Substitutions in a minibinder against a lytic transglycosylase domain-containing protein

Target, a lytic transglycosylase domain-containing protein from Enterobacterales: MGAWLRIHDVRHILILLTLLCGLPFSAQAHCFDYAAQRFGVDADILRAIARVESNFNHKAMNINNNKSYDIGMMQINSIHKSALEKAGVKMEDLMEPCTNVIVGAWILKGSIDRAGGDTWKGVGYYHSATPKFYEKYIGKVKKALASHQKSPVKGH

Starting minibinder, 69 residues: MSREQIKQALASAEEIIRTMPLNEAQIAQLEEKLSELEADLADDPDSPEARAIRRAKRRLERIRRELRQ

Here is the predicted structure of the unmutated complex.
Amino acid sequence: MGAWLRIHDVRHILILLTLLCGLPFSAQAHCFDYAAQRFGVDADILRAIARVESNFNHKAMNINNNKSYDIGMMQINSIHKSALEKAGVKMEDLMEPCTNVIVGAWILKGSIDRAGGDTWKGVGYYHSATPKFYEKYIGKVKKALASHQKSPVKGH
Amino acid sequence: MSREQIKQALASAEEIIRTMPLNEAQIAQLEEKLSELEADLADDPDSPEARAIRRAKRRLERIRRELRQ
Repeated sequence: MGAWLRIHDVRHILILLTLLCGLPFSAQAHCFDYAAQRFGVDADILRAIARVESNFNHKAMNINNNKSYDIGMMQINSIHKSALEKAGVKMEDLMEPCTNVIVGAWILKGSIDRAGGDTWKGVGYYHSATPKFYEKYIGKVKKALASHQKSPVKGH
Repeated sequence: MSREQIKQALASAEEIIRTMPLNEAQIAQLEEKLSELEADLADDPDSPEARAIRRAKRRLERIRRELRQ
């Protein structure tokens, strides 16, 4: 369940990418590829998750009916706040698109690792540990992935 | 919503308002959420939670005005 990424790995990657966050919109598309490469996850799956979670809205917010909330393009949950703060990332930094995608890739990698390397079960775990909910989520992400590969979103 | 769920959602909204740079769309979204919570407290308008919701709405109004300057 926890984050298995070592703290110094997150700091080095996130520090580098905060220097890139002021780049043009085309550079935001490169953040998905960079994040995927750094964490060994599929870039098109990251894009599909961003589509499902926020439709690429880096300012998206969601307040949950527990003591948590979700921020940004990948809808990063505030349960990660303590781990991110130890790595030098505040929750308000997650409004920045590149930072959000990098953190999302880190979470996805951890979810895939918890699933024993099963990529799609890991995608489900990104959303929920409960089988009914993660199976529905996998379906949504697969649908978004199929749509992306036929008609890629301009400028992403 | 239970009273505990209202308290938890309010705490999250208060943290967002305190810590994040908000644009007008985000302010409107938070106002809508706070109004939903307030409606769930209609039978107890003088509760601490109802008062906290009204304070949070006034804070958002001030933030909106500052953005428009």

The site centred on the target's strand residues M61, I63, Y69 and I71, a largely hydrophobic surface bordered by K59, a polar loop from N64 to S68, and helical residues including K81, M91 and E92. The binder's first helix lay along the polar loop and target Y69, its second helix covered target M61 and I63, and the loop between them reached target M91 and E92. All structures were generated by modelling, and the effects on binding were computed from them rather than measured. Below, residues belong to the binder unless assigned to the target, and the incumbent is the best design so far.

1. Q29E, in the second helix, lowered predicted affinity. Q29 had rested against target M61 and hydrogen-bonded to its backbone, whereas glutamate hardly reached it. An amide can donate a hydrogen bond and a carboxylate cannot, which may explain the loss.

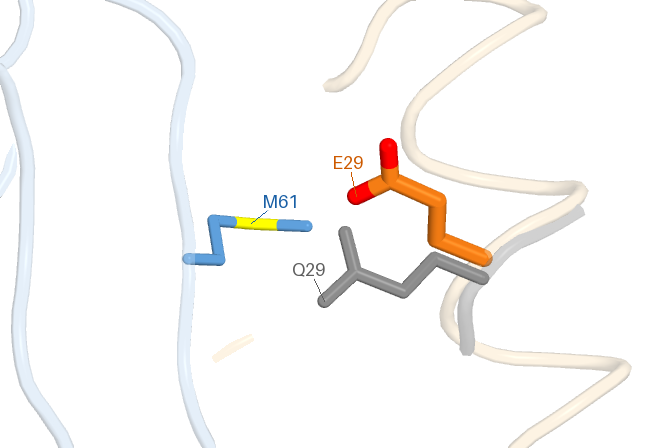
Q29E beside target M61, with the old side chain in gray, the new in orange and the target in blue. Throughout, dashed lines are the polar contacts of just the one model drawn; only those that persist from model to model count as bonds in the text.

2. M20I, in the connecting loop, made predicted binding much weaker. Methionine had reached target Y69, I71, M91 and E92; isoleucine kept only E92, although L22 gained contact with target M61. Both side chains are hydrophobic, but the shorter, branched isoleucine probably could not fill this pocket.

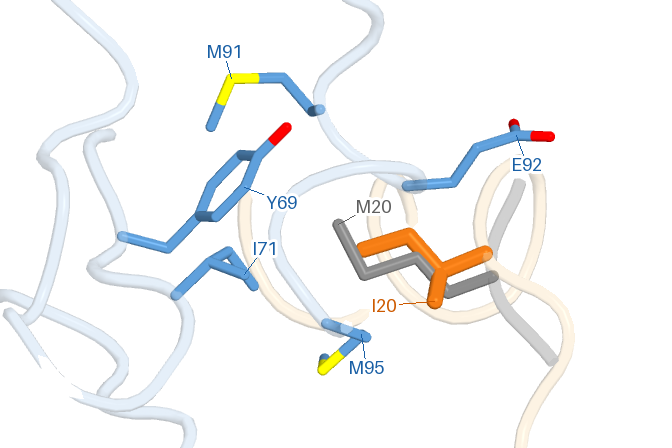
M20I among target Y69, I71, M91, E92 and M95.

3. For S12K, in the first helix, the predicted effect was strongly negative. Serine had hydrogen-bonded to the backbone of target S68. The mutant could not be placed reliably, so its contacts are unknown, but lysine was plausibly too long to sit so close to the target's loop.

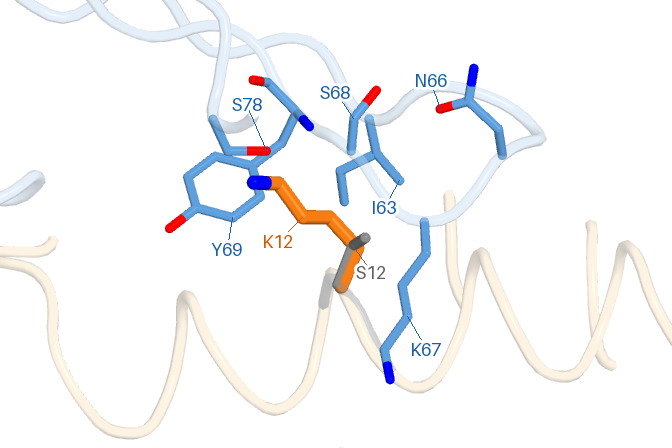
S12K overlaid on the earlier design's pose, near target K67, S68 and Y69.

4. Q5M/L22R/Q26E/L30A was expected to reduce affinity sharply, and modelling gave no dependable binding mode. Q5 and L22 had been marginal to the interface, but Q26 and L30 in the second helix had both covered target M61, with Q26 also bonding to the backbone of target K59. Disturbing that pair may have mattered, though no substitution was isolated.

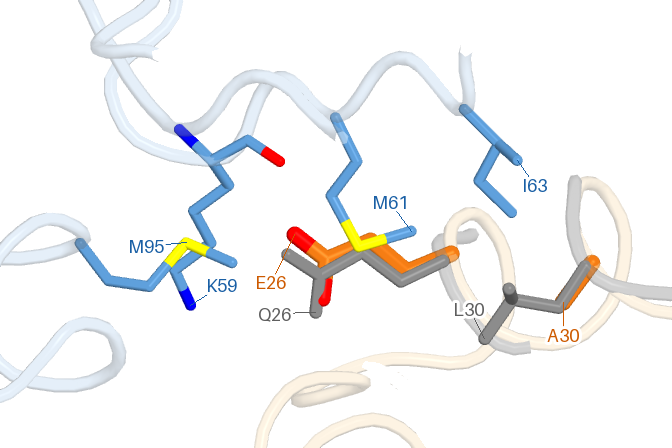
Q26E/L30A overlaid on the earlier design's pose, near target K59, M61 and I63.

5. A13E/E15P/I16L/K33E gave much lower predicted affinity and an uncertain placement. A13 had only grazed target I63, while I16 and K33 lay against it; E15 and I16 had contacted target Y69, and E15 had paired with target K81. Proline within the first helix is one suspect among the four, since it interrupts helical hydrogen bonding. The starting design remained the incumbent.

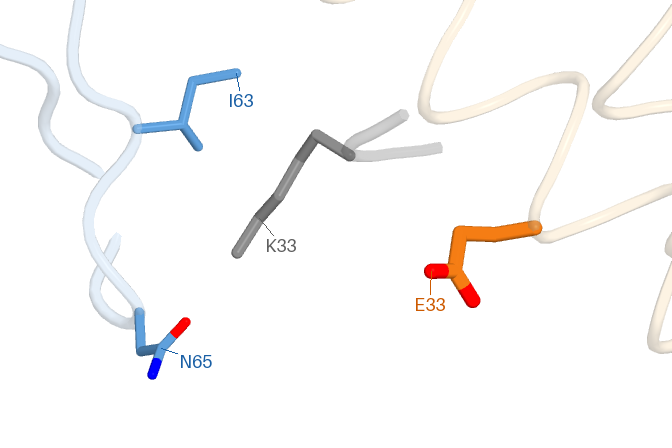
K33E overlaid on the earlier design's pose, near target I63 and N65.

6. With Q5T/Q8N, early in the first helix, predicted binding was stronger, and this mutant became the incumbent. Threonine settled against target N65, which glutamine had only brushed. N8 kept the contacts with target N66 and K67, while S12 lost its bond to target S68. Shorter polar side chains may have fitted this loop better, but their contributions could not be separated.

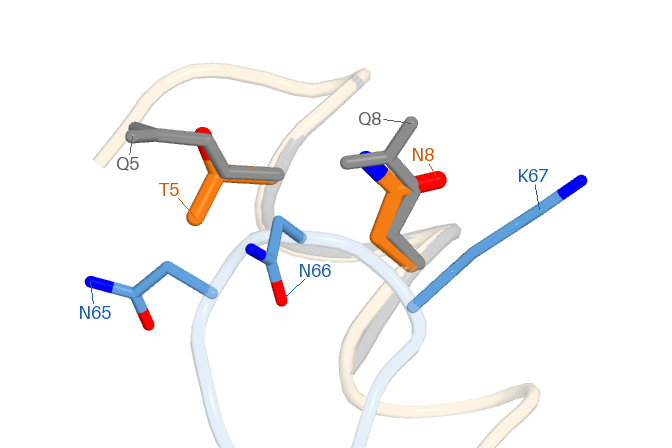
Q5T/Q8N beside target N65, N66 and K67.

7. T5Q/S12A/P21E/S35D had a positive predicted effect, and all four were carried forward. Position 12 exchanged a hydrogen bond to the backbone of target K67 for packing against that residue, and N8 gained a bond to the backbone of target N65. The restored Q5 still met target N65; E21 in the loop and D35 in the second helix made no lasting contact. Alanine, small and helix-favoring, may have helped seat the helix, but the gain belonged to the set.

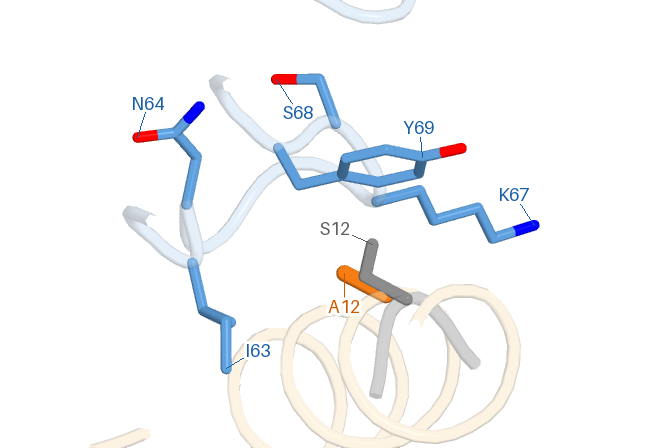
S12A near target I63, K67, S68 and Y69.

8. M1K/Q29N lowered predicted affinity greatly. The terminal residue only skimmed target N65 in either form. N29 kept the hydrogen bond to the backbone of target M61 but lost the packing, and I16 left target I63 as A12 and A13 moved onto it. Together with Q29E, this suggests that both glutamine's length and its amide mattered, although M1K may have contributed.

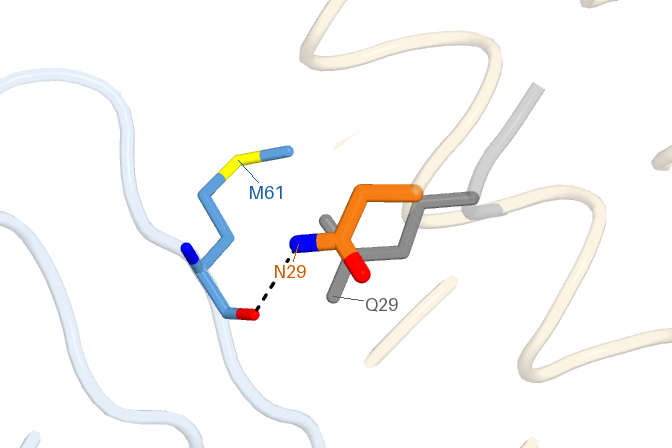
Q29N beside target M61.

9. M20F was expected to enhance affinity and joined the incumbent. Phenylalanine retained the loop's contacts with target Y69, I71, M91 and E92 and added target M95, while T19 gained contact with target E92. A broad aromatic ring probably filled the pocket more completely than methionine, and far better than isoleucine.

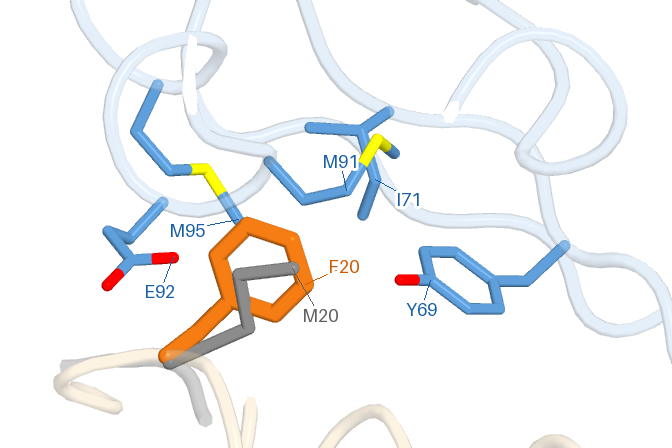
M20F among target Y69, I71, M91, E92 and M95.

10. Predicted binding was far weaker for N8Q/F20R/N23D/A28D, which had no trustworthy placement. N23 and A28 had made little or no contact, whereas N8 had held the target's polar loop and F20 had filled the pocket. Burying a charged arginine there would be costly, making it a likely but unproven cause.

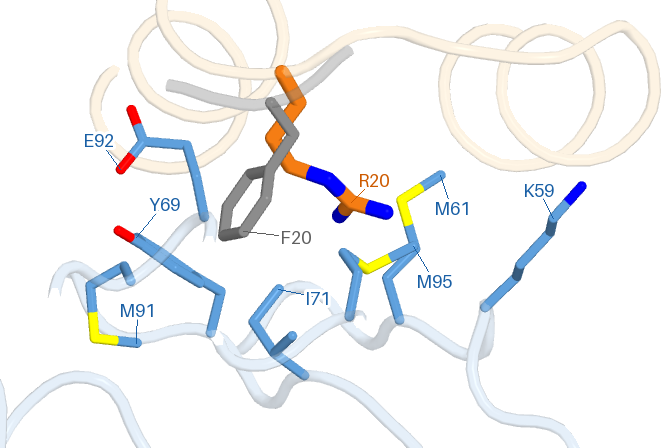
F20R near target Y69, I71, M91, E92 and M95.

11. I16P/F20M had a large negative predicted effect. Methionine reached the same pocket residues as phenylalanine, but position 16 traded target I63 for target M61. Q5 lost its contact with target N65, and N8 its hydrogen bond there. Proline may have distorted the first helix, adding to the cost of reversing M20F.

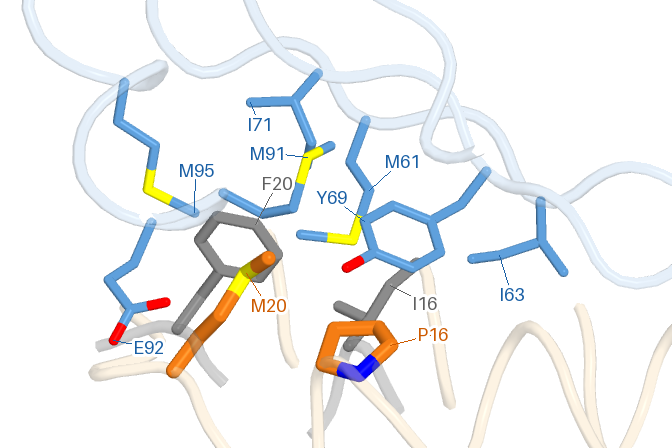
I16P/F20M near target M61, I63, Y69 and M91.

12. E15K, in the first helix, was expected to reduce affinity. Lysine stayed against target Y69 and bonded to the backbone of target K67, but the salt bridge to target K81 disappeared and I16 shifted off target I63. Repulsion between the two lysines is a reasonable explanation.

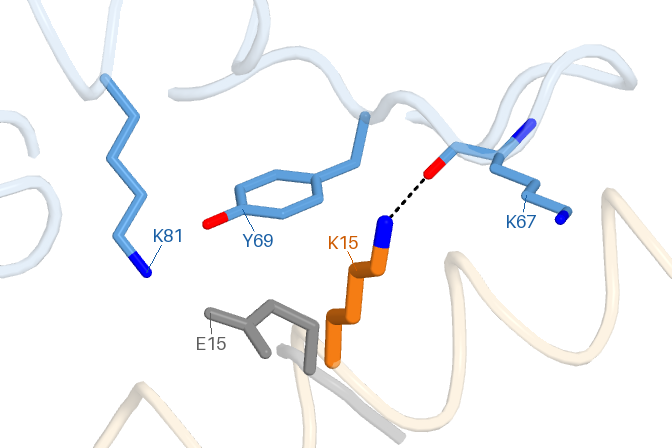
E15K beside target K67, Y69 and K81.

13. Q26H/K33R, both in the second helix, left predicted affinity much lower. Histidine kept the bond to the backbone of target K59 and reached target M95, while arginine stayed on target I63 and added a hydrogen bond to target N65. Although A12 lost target Y69, the contacts mostly grew and do not explain the result.

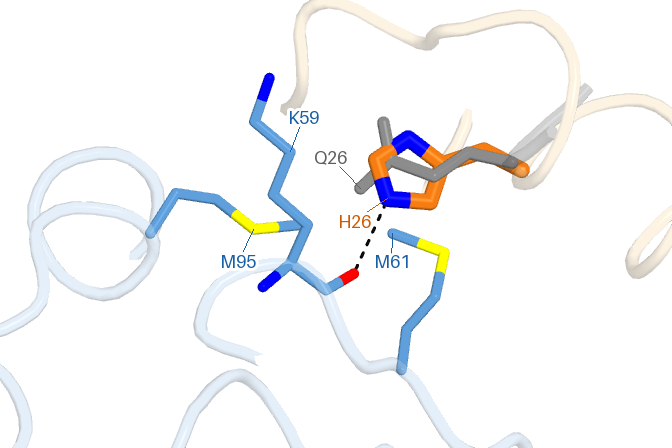
Q26H beside target K59, M61 and M95.

14. Q5S/Q26M weakened predicted binding markedly. Serine preserved the contact with target N65. Methionine lay against target M61 and M95 but gave up glutamine's bond to the backbone of target K59. That loss may have hurt, yet the histidine mutant kept the bond and also fared badly, so glutamine's shape may matter too. Neither mutant isolated position 26.

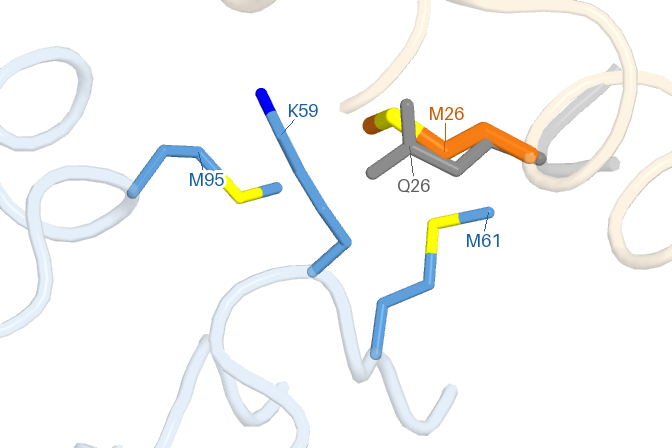
Q26M beside target K59, M61 and M95.

15. With E15D, predicted affinity was essentially unchanged, and the incumbent stayed. The shorter aspartate still leaned on target Y69 but no longer formed a salt bridge with target K81. That pairing apparently contributed little, as is common where water competes for surface charges.

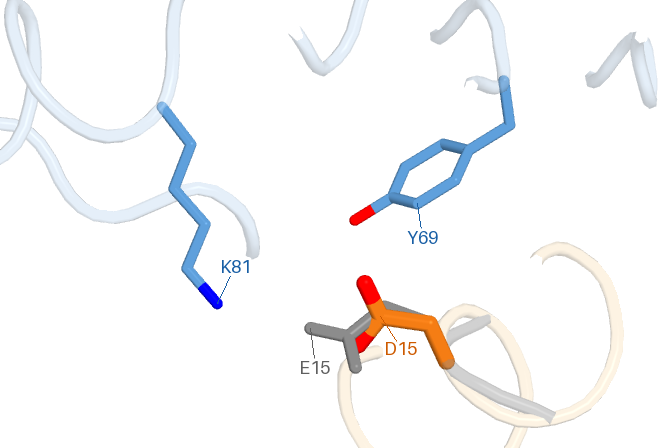
E15D beside target Y69 and K81.

16. The predicted effect of A9G/E15H was about neutral, and it was not retained. Position 9, in the first helix, remained at the fringe of target I63, N64 and N65. Histidine kept target Y69 without the salt bridge, again suggesting that a negative charge was dispensable. New second-helix contacts with target I63 and N65 may have offset those lost by Q5, N8 and A12.

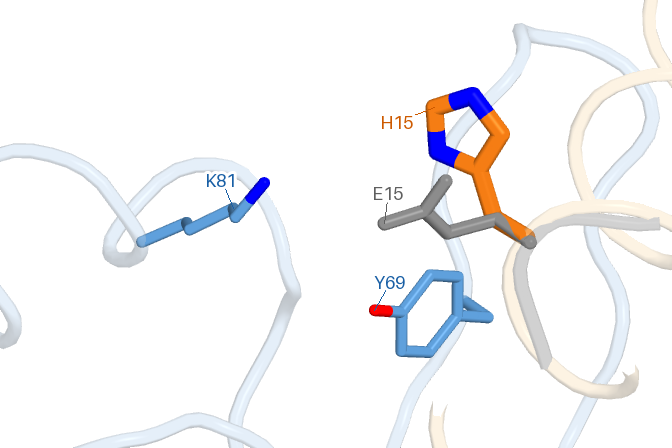
E15H beside target Y69 and K81.

17. K33E made predicted binding weaker. Glutamate touched target I63 as lysine had, and L30 gained contact there, but I16 lost target I63 and A12 lost target Y69. The charge reversal may have shifted how the helices sat; its own contacts offer no explanation.

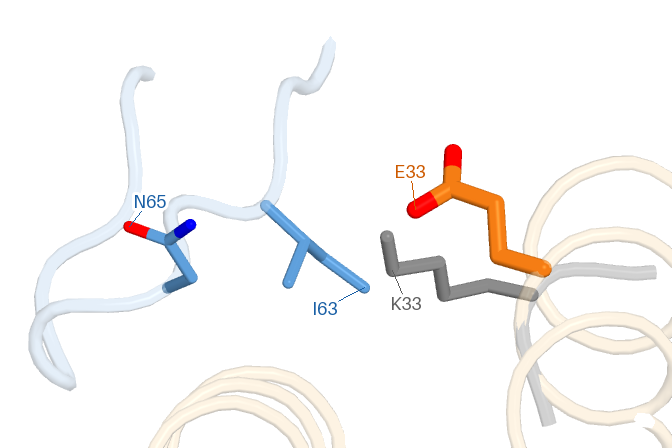
K33E beside target I63 and N65.

18. For N8Q/F20M/E21P/N23D, predicted affinity was lower. In the connecting loop, D23 formed a new salt bridge with target K59, and P21 only brushed target E92. Meanwhile, position 8 lost its hold on target N65, position 20 lost target M95, and T19 lost target E92. The added charge pair apparently could not compensate for the three reversions.

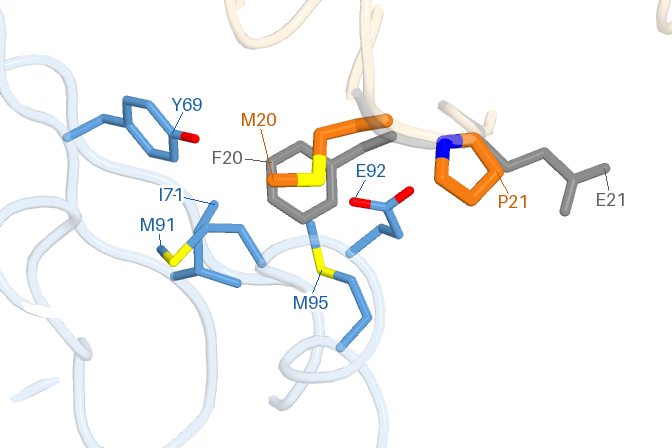
F20M/E21P near target Y69, I71, M91, E92 and M95.

The best design overall was mutant 9, which differed from the start by Q8N/S12A/M20F/P21E/S35D. Its predicted binding was much stronger than that of the starting design, and its interface was modelled with confidence.

Final sequence: MSREQIKNALAAAEEIIRTFELNEAQIAQLEEKLDELEADLADDPDSPEARAIRRAKRRLERIRRELRQ

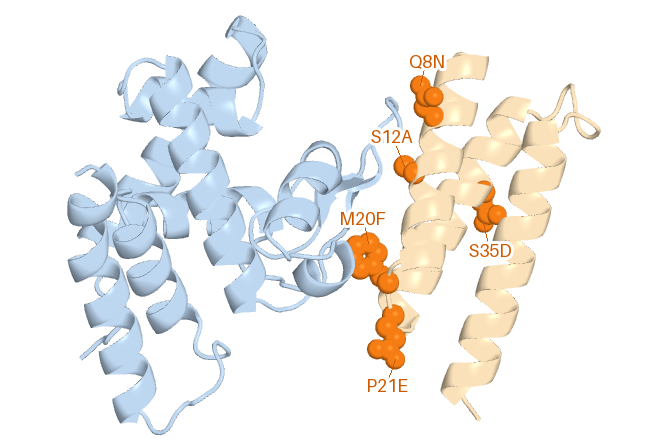
The final complex, with the target in pale blue, the binder in pale orange and side chains that differ from the start as orange spheres.

Against this target, the predictions favor a large hydrophobic side chain at binder position 20, filling the pocket of target Y69, I71, M91, E92 and M95. Phenylalanine there was the only improvement isolated as a single substitution. Along the target's polar loop they favor N8, bonded to the backbone of target N65, and a small residue such as alanine at 12, though both arrived with other changes. I16, L30 and K33 cover the exposed strands, while glutamines at 26 and 29 combine packing on target M61 with hydrogen bonds to the target's backbone. Position 15, against target Y69, is more forgiving and accepts glutamate, aspartate or apparently histidine.

The predictions disfavor isoleucine at 20, lysine at 12 or 15, and glutamate at 29 or 33. Evidence from combined substitutions also argues against arginine at 20, proline in the first helix, and replacing Q26 or shortening Q29. Extra contacts or a new salt bridge did not by themselves ensure higher predicted affinity.